Target, a bacterial pleckstrin homology domain-containing protein: MSDVVYDNKGQLEQIQSGLIEGEQIIAVYDAIGAGTGFIGLTNRRIIVQDKSFVGKRFAITSIPYSKVSSVSVVSNKSWAGQFFSSGTIAITVGTHVYEVEFRGSDKAHTVHNLILSRAS

Starting binder: DPYYGIEYDVKFKGRRFRIRRIGKNKAKILESEDTDNFKLLEAFFVRNFLVLTFKEKDKKGIRIYLVSIRVN

A model of the two together, with the target as the first chain:
Amino acid sequence: MSDVVYDNKGQLEQIQSGLIEGEQIIAVYDAIGAGTGFIGLTNRRIIVQDKSFVGKRFAITSIPYSKVSSVSVVSNKSWAGQFFSSGTIAITVGTHVYEVEFRGSDKAHTVHNLILSRAS
Amino acid sequence: DPYYGIEYDVKFKGRRFRIRRIGKNKAKILESEDTDNFKLLEAFFVRNFLVLTFKEKDKKGIRIYLVSIRVN
Repeated sequence: MSDVVYDNKGQLEQIQSGLIEGEQIIAVYDAIGAGTGFIGLTNRRIIVQDKSFVGKRFAITSIPYSKVSSVSVVSNKSWAGQFFSSGTIAITVGTHVYEVEFRGSDKAHTVHNLILSRAS
Repeated sequence: DPYYGIEYDVKFKGRRFRIRRIGKNKAKILESEDTDNFKLLEAFFVRNFLVLTFKEKDKKGIRIYLVSIRVN
């Protein structure tokens, strides 16, 4: 029985191909917007695919949980909306910030809680 | 709790907040640079993280910030 949560099989397979010894994937969530393609969470690290707006190149960044200095979630709700329309998680490592946007806010909060539990 | 009574200075979006730890998971907000459109709603601790909830209003809607900062 698989415990791995994922939105896109190709993204899951991409992370699977780069796992290190003893590493297990917890979740791989698709991102919306132009800045980030996906965020992966393993038992060892956070993996962020950063989309390049130049030449359509993609970068994969590995963030050990111990290096996370802060995590924030921004949830947006329009005056007309019933639910939060989007959620953005921001992961701060030193002076660098990695942002991931999701449709709705549920995934951003889930990712925040996963990071907190493993970074503590 | 070895961290009881410790105070933390936080800067977020150019505003300053002062938080005191008053229990394992409990915090007291000592100072908050709130405005009509930006307010600190809640503060608490989860293990090594100080967790803050902010509400921001503008013409398009509401933004809720959940900010967790490593303190230990």

The site comprises a target strand (Ser69 to Ser78), loop residues including Trp79 and Phe84, and the C-terminal helix bearing His112, Leu116 and Ala119. The binder's sixth strand pairs with the target strand through backbone hydrogen bonds. All structures and binding outcomes are computational predictions, not measurements. Each variant mutates the incumbent, the best binder so far.

L66P replaces a sixth-strand leucine that pairs with target Val73 and rests against target His112. The variant is predicted to bind far more loosely than the starting design, and no reliable complex emerges. Proline lacks an amide hydrogen and restricts the backbone, so it probably disrupts strand pairing.

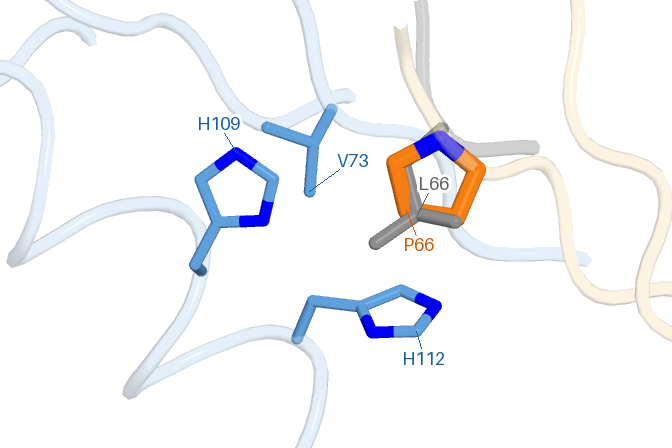
L66P beside target Val73, His109 and His112, with the old side chain gray, the new one orange and target residues blue. Only one of the repeated predictions is pictured each time, with dashes for its possible hydrogen bonds; the text counts only contacts that most of the models share.

In R47A+K60Y+Y65H+R70D, binder Arg47, Lys60 and Tyr65 originally contact target Ser120, Trp79 and Val74, respectively. Binder Arg70 pairs with target Ser69 and hydrogen-bonds to the backbone of target Tyr65, Val68 and Ala119. Predicted engagement is sharply reduced, with no dependable binding mode. Aspartate cannot donate arginine's hydrogen bonds, although the other mutations may contribute.

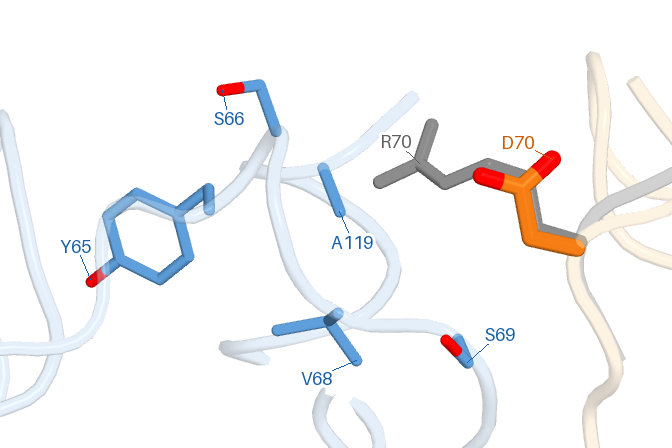
R70D with target Tyr65, Val68, Ser69 and Ala119.

F49M+K60R+I64V+R70N alters binder Lys60 and Arg70 again, along with Phe49, which covers target Leu116 and Ala119, and Ile64, which contacts target Phe84. The predicted effect on binding is strongly negative. Asn70 retains strand pairing but loses arginine's side-chain bonds, Val64 no longer reaches Phe84, and Arg60 loses the backbone bond to target Trp79. Met49 exchanges Ala119 for target Ser120. These losses plausibly add up.

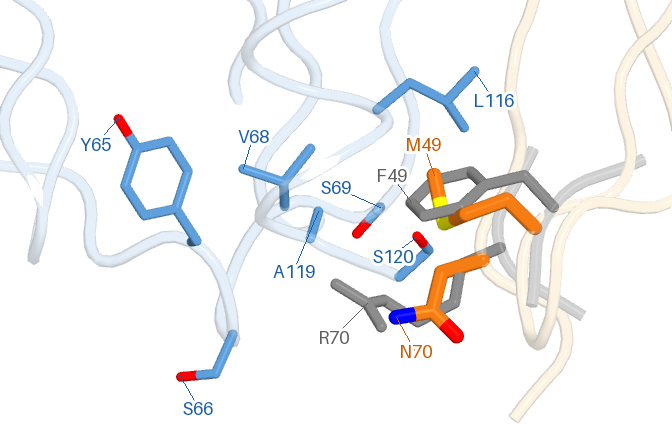
R70N and F49M with target Val68, Ser69, Leu116, Ala119 and Ser120.

F44R changes a fourth-strand residue with no persistent target contact. Binding is predicted to be tighter, and the variant becomes the incumbent. Arg44 makes no persistent contact either, and binder Arg63 stops packing against target Asn76. The contacts do not explain the gain.

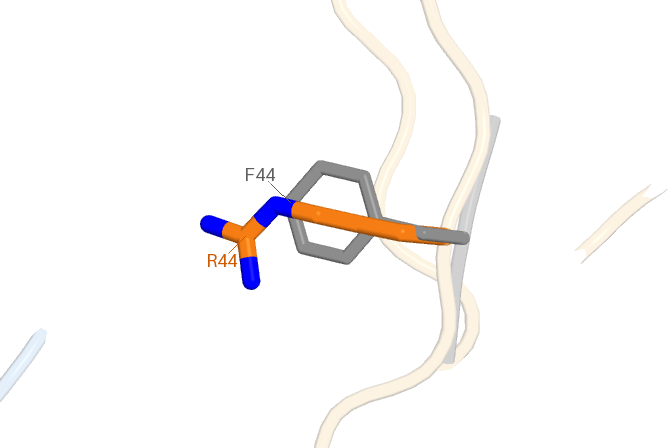
F44R, with no target residue near enough to be drawn.

R47Y+R70E replaces Arg70 and the loop residue Arg47, which in this incumbent touches target Ser120 and bonds to the backbone of target Ser117. Modelled engagement is reduced. Tyr47 lies against target Leu116, Ser117 and Ser120 without that bond, and Glu70 keeps only its contacts with target Ser69. An acidic side chain is a poor partner for backbone carbonyls, which may account for the decline.

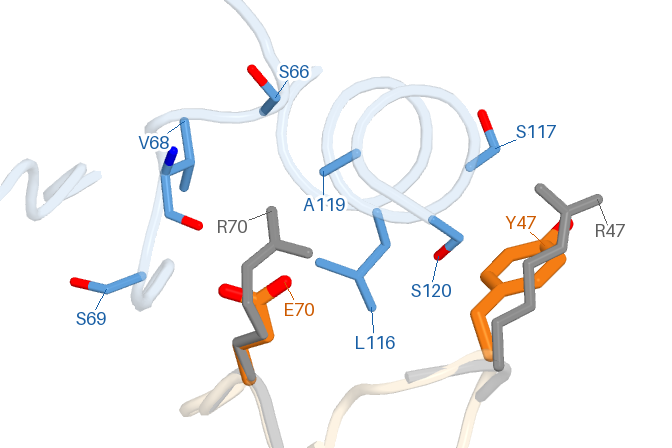
R70E and R47Y with target Val68, Ser69, Ser117, Ala119 and Ser120.

N25S+N48D changes two binder loop residues: Asn25 has no lasting target contact, and Asn48 only grazes target Ser120. The computed effect on binding is positive, and both mutations are carried forward. Ser25 remains out of contact, while Asp48 settles against Ser120 and hydrogen-bonds to it through its own backbone. This closer fit is a plausible cause, although neither mutation is tested alone.

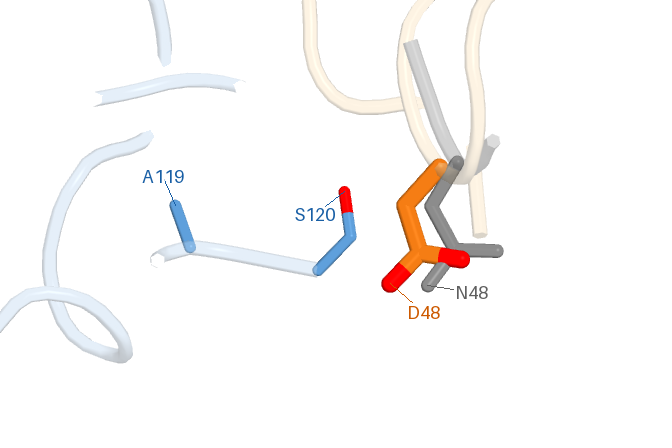
N48D with target Ala119 and Ser120.

V46L+I62Y+L66Q+R70N combines replacement of Arg70 with changes to binder Val46 (against target Leu116), Ile62 (paired with target Lys77 and against Trp79) and Leu66 (against target His109 and His112). The variant is expected to bind much more loosely and yields no credible complex. A polar residue at 66 and a shorter one at 70 are plausible liabilities, but their effects cannot be separated from the rest.

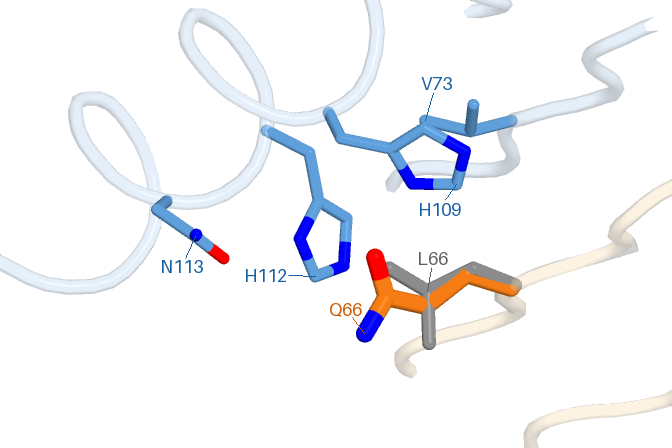
L66Q with target Val73, His109 and His112.

R47M removes the arginine that contacts target Ser117 and Ser120 and bonds to the Ser117 backbone. Predicted engagement is comparable, and the incumbent stands. Met47 preserves the packing without the hydrogen bond, suggesting that both bond and charge are dispensable here.

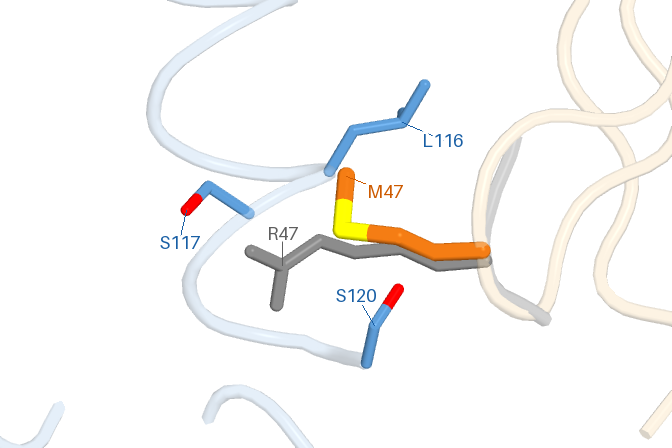
R47M with target Leu116, Ser117 and Ser120.

R47N+R70K changes the same loop arginine together with Arg70, the donor to the target backbone at Tyr65, Val68 and Ala119. The predicted effect on binding is negative. Lys70 retains only the Ala119 bond among these, Asn47 touches just target Ser120, and binder Asp48 loses its bond to that serine. Positive charge alone seems insufficient at 70, where arginine's branched guanidinium can bridge several carbonyls.

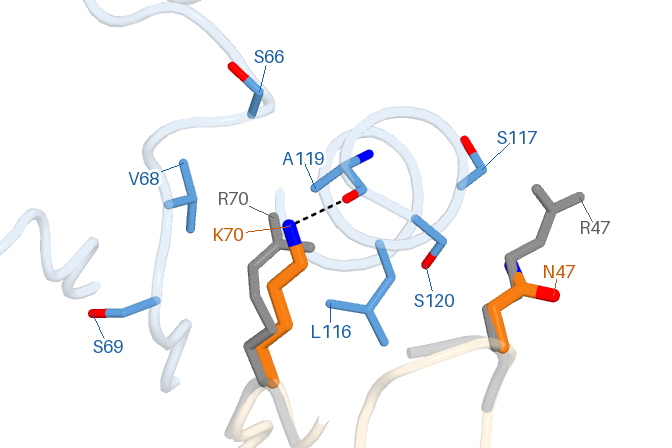
R70K and R47N with target Val68, Ser69, Ser117, Ala119 and Ser120.

R47N+R63M+V67T+S68L alters Arg47 and three sixth-strand residues. Arg63 contacts target Val74 and bonds to Asn76, Val67 rests on target Ser72, and Ser68 pairs with target Val71, bonds to His112 and touches Leu116. Binding is predicted to be far looser. Thr67 gains a hydrogen bond to Ser72, but Met63 and Leu68 forfeit those to Asn76 and His112. Binder Asp48 and Lys60 also lose their bonds to the target, suggesting a disturbance along the whole interface.

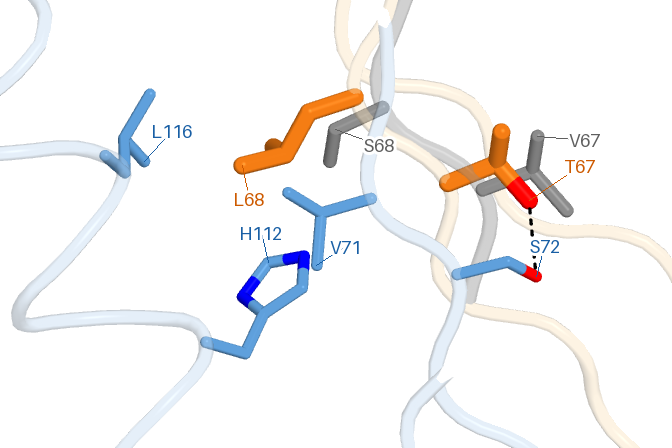
S68L and V67T with target Val71, Ser72, His112 and Leu116.

D58Q+L66F replaces Asp58, whose backbone bonds to target Trp79, and Leu66, which lies against target His109 and His112. Modelled engagement is greatly reduced. Gln58 scarcely meets Trp79, and Phe66 keeps its strand pairing and His109 contact but leaves His112. The ring may fit the helix face poorly, though either mutation could be responsible.

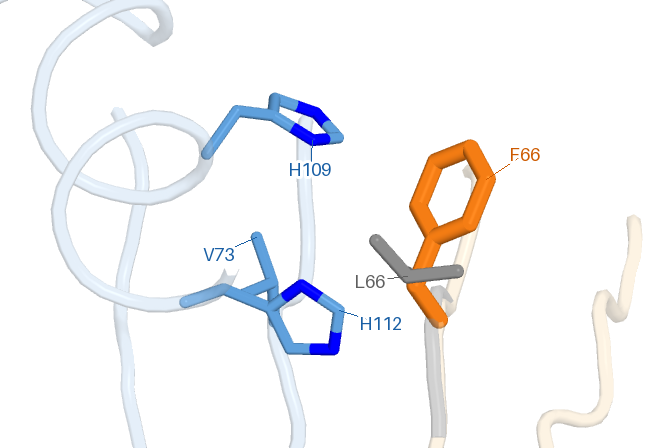
L66F with target Val73, His109 and His112.

In D48T+V51I+G61M+R63H, binder Asp48 initially bonds to target Ser120, and Arg63 contacts target Val74 and Asn76. Val51 only brushes target Leu116, as Gly61 does target Lys77 to Trp79. The computed effect on binding is strongly negative. Ile51 gains packing against Leu116 and Met61 against Asn76, but Thr48 loses the Ser120 bond and His63 leaves Val74. Binder Val46, Arg47 and Lys59 also lose contacts, so the added bulk may shift the binder.

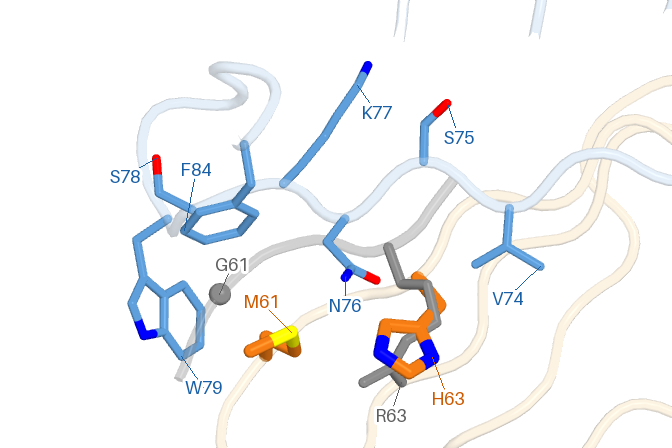
R63H and G61M with target Val74, Asn76, Lys77 and Trp79.

V46I+R47G+V51T+R63K changes Val46 (against target Leu116), Arg47 (at target Ser117 and Ser120), Val51 (marginally at Leu116) and Arg63 (at target Val74 and Asn76). The variant is predicted to bind more tightly and becomes the incumbent with all four mutations. Ile46 and Thr51 contact the target much as before, Gly47 gives up nearly all contact, and Lys63 lies across Val74 and Asn76 without the hydrogen bond. Nothing in these contacts clearly explains the improvement.

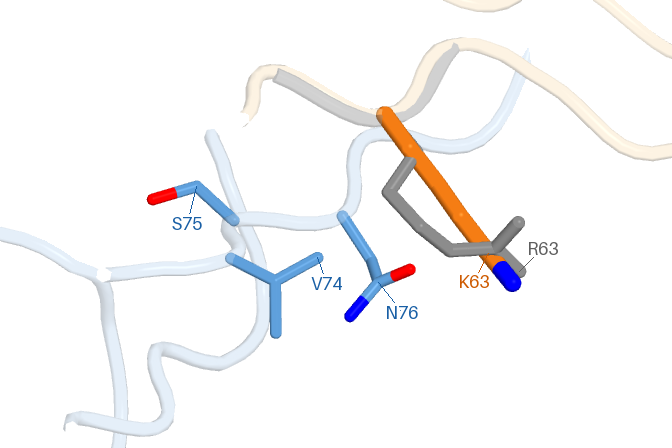
R63K with target Val74, Ser75 and Asn76.

I46V restores valine where binder Ile46 meets target Leu116. Predicted engagement is comparable, and Ile46 is retained. Val46 makes the same contact, and binder Ser68 gains packing against target His112. The extra methyl group therefore seems to have contributed little to the preceding gain.

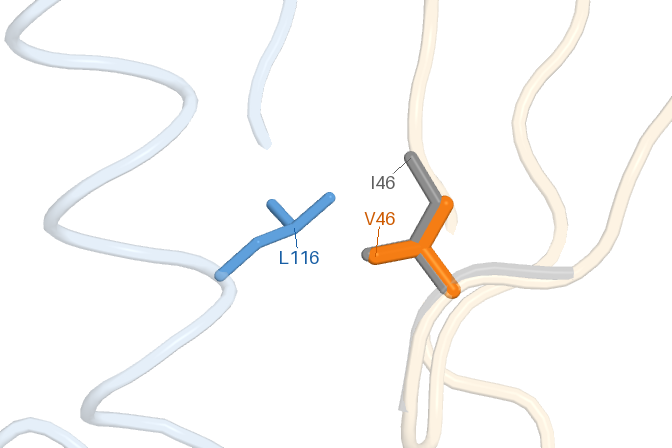
I46V with target Leu116.

T51F+G61Y places aromatic rings where binder Thr51 grazes target Leu116 and Gly61 skirts target Lys77 to Trp79. The expected effect on binding is strongly negative. Phe51 reaches target His112, and Tyr61 reaches target Asn76 and Phe84. Meanwhile binder Leu66 loses His112, Ile64 loses Phe84, and Asp48 loses its bond to target Ser120. The rings appear to displace existing contacts.

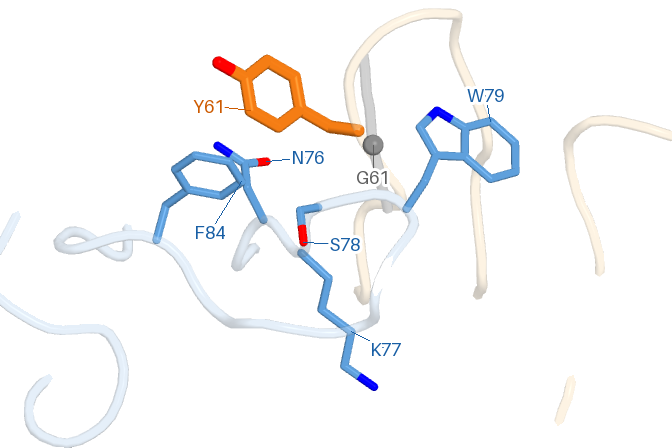
G61Y with target Asn76, Lys77, Trp79 and Phe84.

S68L, now alone, replaces the serine that pairs with target Val71, bonds to His112 and touches Leu116. Binding is predicted to be much looser. Leu68 presses against all three residues but cannot form the His112 bond, and binder Ile64 loses target Phe84. This position between the target's strand and helix apparently needs a small polar side chain.

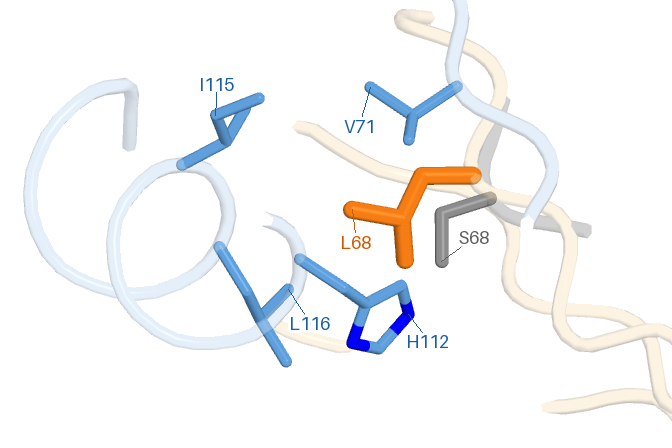
S68L with target Val71, His112, Ile115 and Leu116.

I69F changes a sixth-strand residue in only marginal contact with target Ser69 and Ser70. Modelled engagement is comparable, leaving the incumbent in place. Phe69 is equally peripheral, which probably explains why its bulk is tolerated.

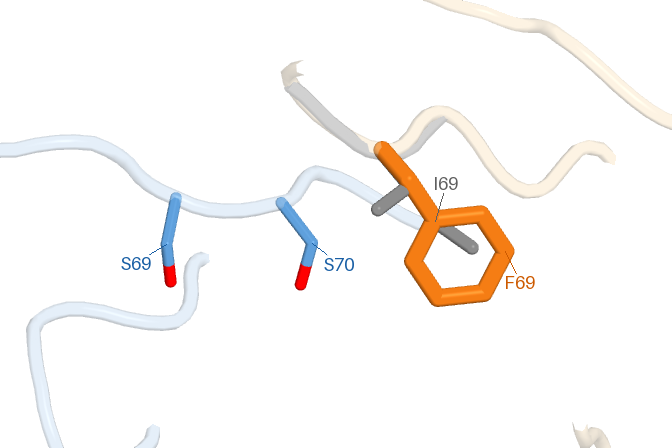
I69F with target Ser69 and Ser70.

I46A+V67L changes binder Ile46, against target Leu116, and Val67, against target Ser72. The predicted effect on binding is neutral, and neither mutation is adopted. Both new side chains make only faint contact, while binder Ser68 gains packing against target His112. Neither original contact appears essential.

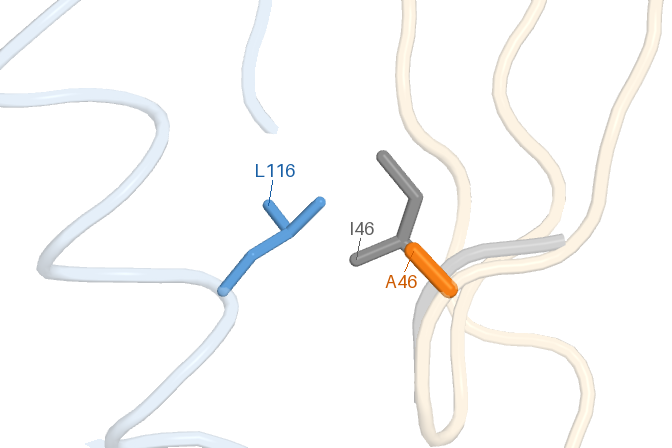
I46A with target Leu116.

The best design overall carries N25S+F44R+V46I+R47G+N48D+V51T+R63K. Its interface is modelled with confidence, and its predicted binding is far better than that of the starting design.

Final binder: DPYYGIEYDVKFKGRRFRIRRIGKSKAKILESEDTDNFKLLEARFIGDFLTLTFKEKDKKGIKIYLVSIRVN

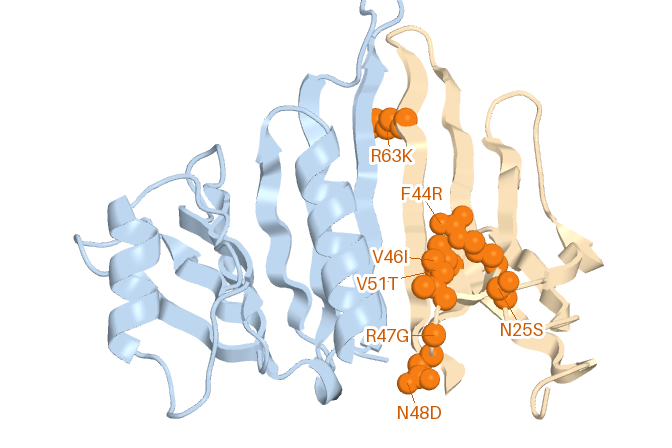
The final complex, with the target pale blue, the binder pale orange and side chains that differ from the start as orange spheres.

The predictions favor a binder with an uninterrupted edge strand, in which positions 62, 64, 66, 68 and 70 pair with target Lys77, Ser75, Val73, Val71 and Ser69. Along it they favor aliphatic side chains at 62, 64 and 66, facing target Trp79, Phe84 and His112, and a small hydrogen-bonding serine at 68. Arginine is preferred at 70 for its reach to the target backbone, although every replacement there is tested alongside other mutations. The best model also keeps binder Phe49 over target Leu116 and Ala119, Asp48 at target Ser120, a long basic side chain at 63 across target Val74 and Asn76, and backbone bonds from residues 58 to 60 to target Trp79.

Binder positions 46, 47, 67 and 69 appear more permissive. The clearest predicted liabilities are proline at 66 and leucine at 68. Combined variants also argue against glutamine or phenylalanine at 66, loss of Arg70, and added bulk at 51 and 61, where new contacts come with the loss of established ones.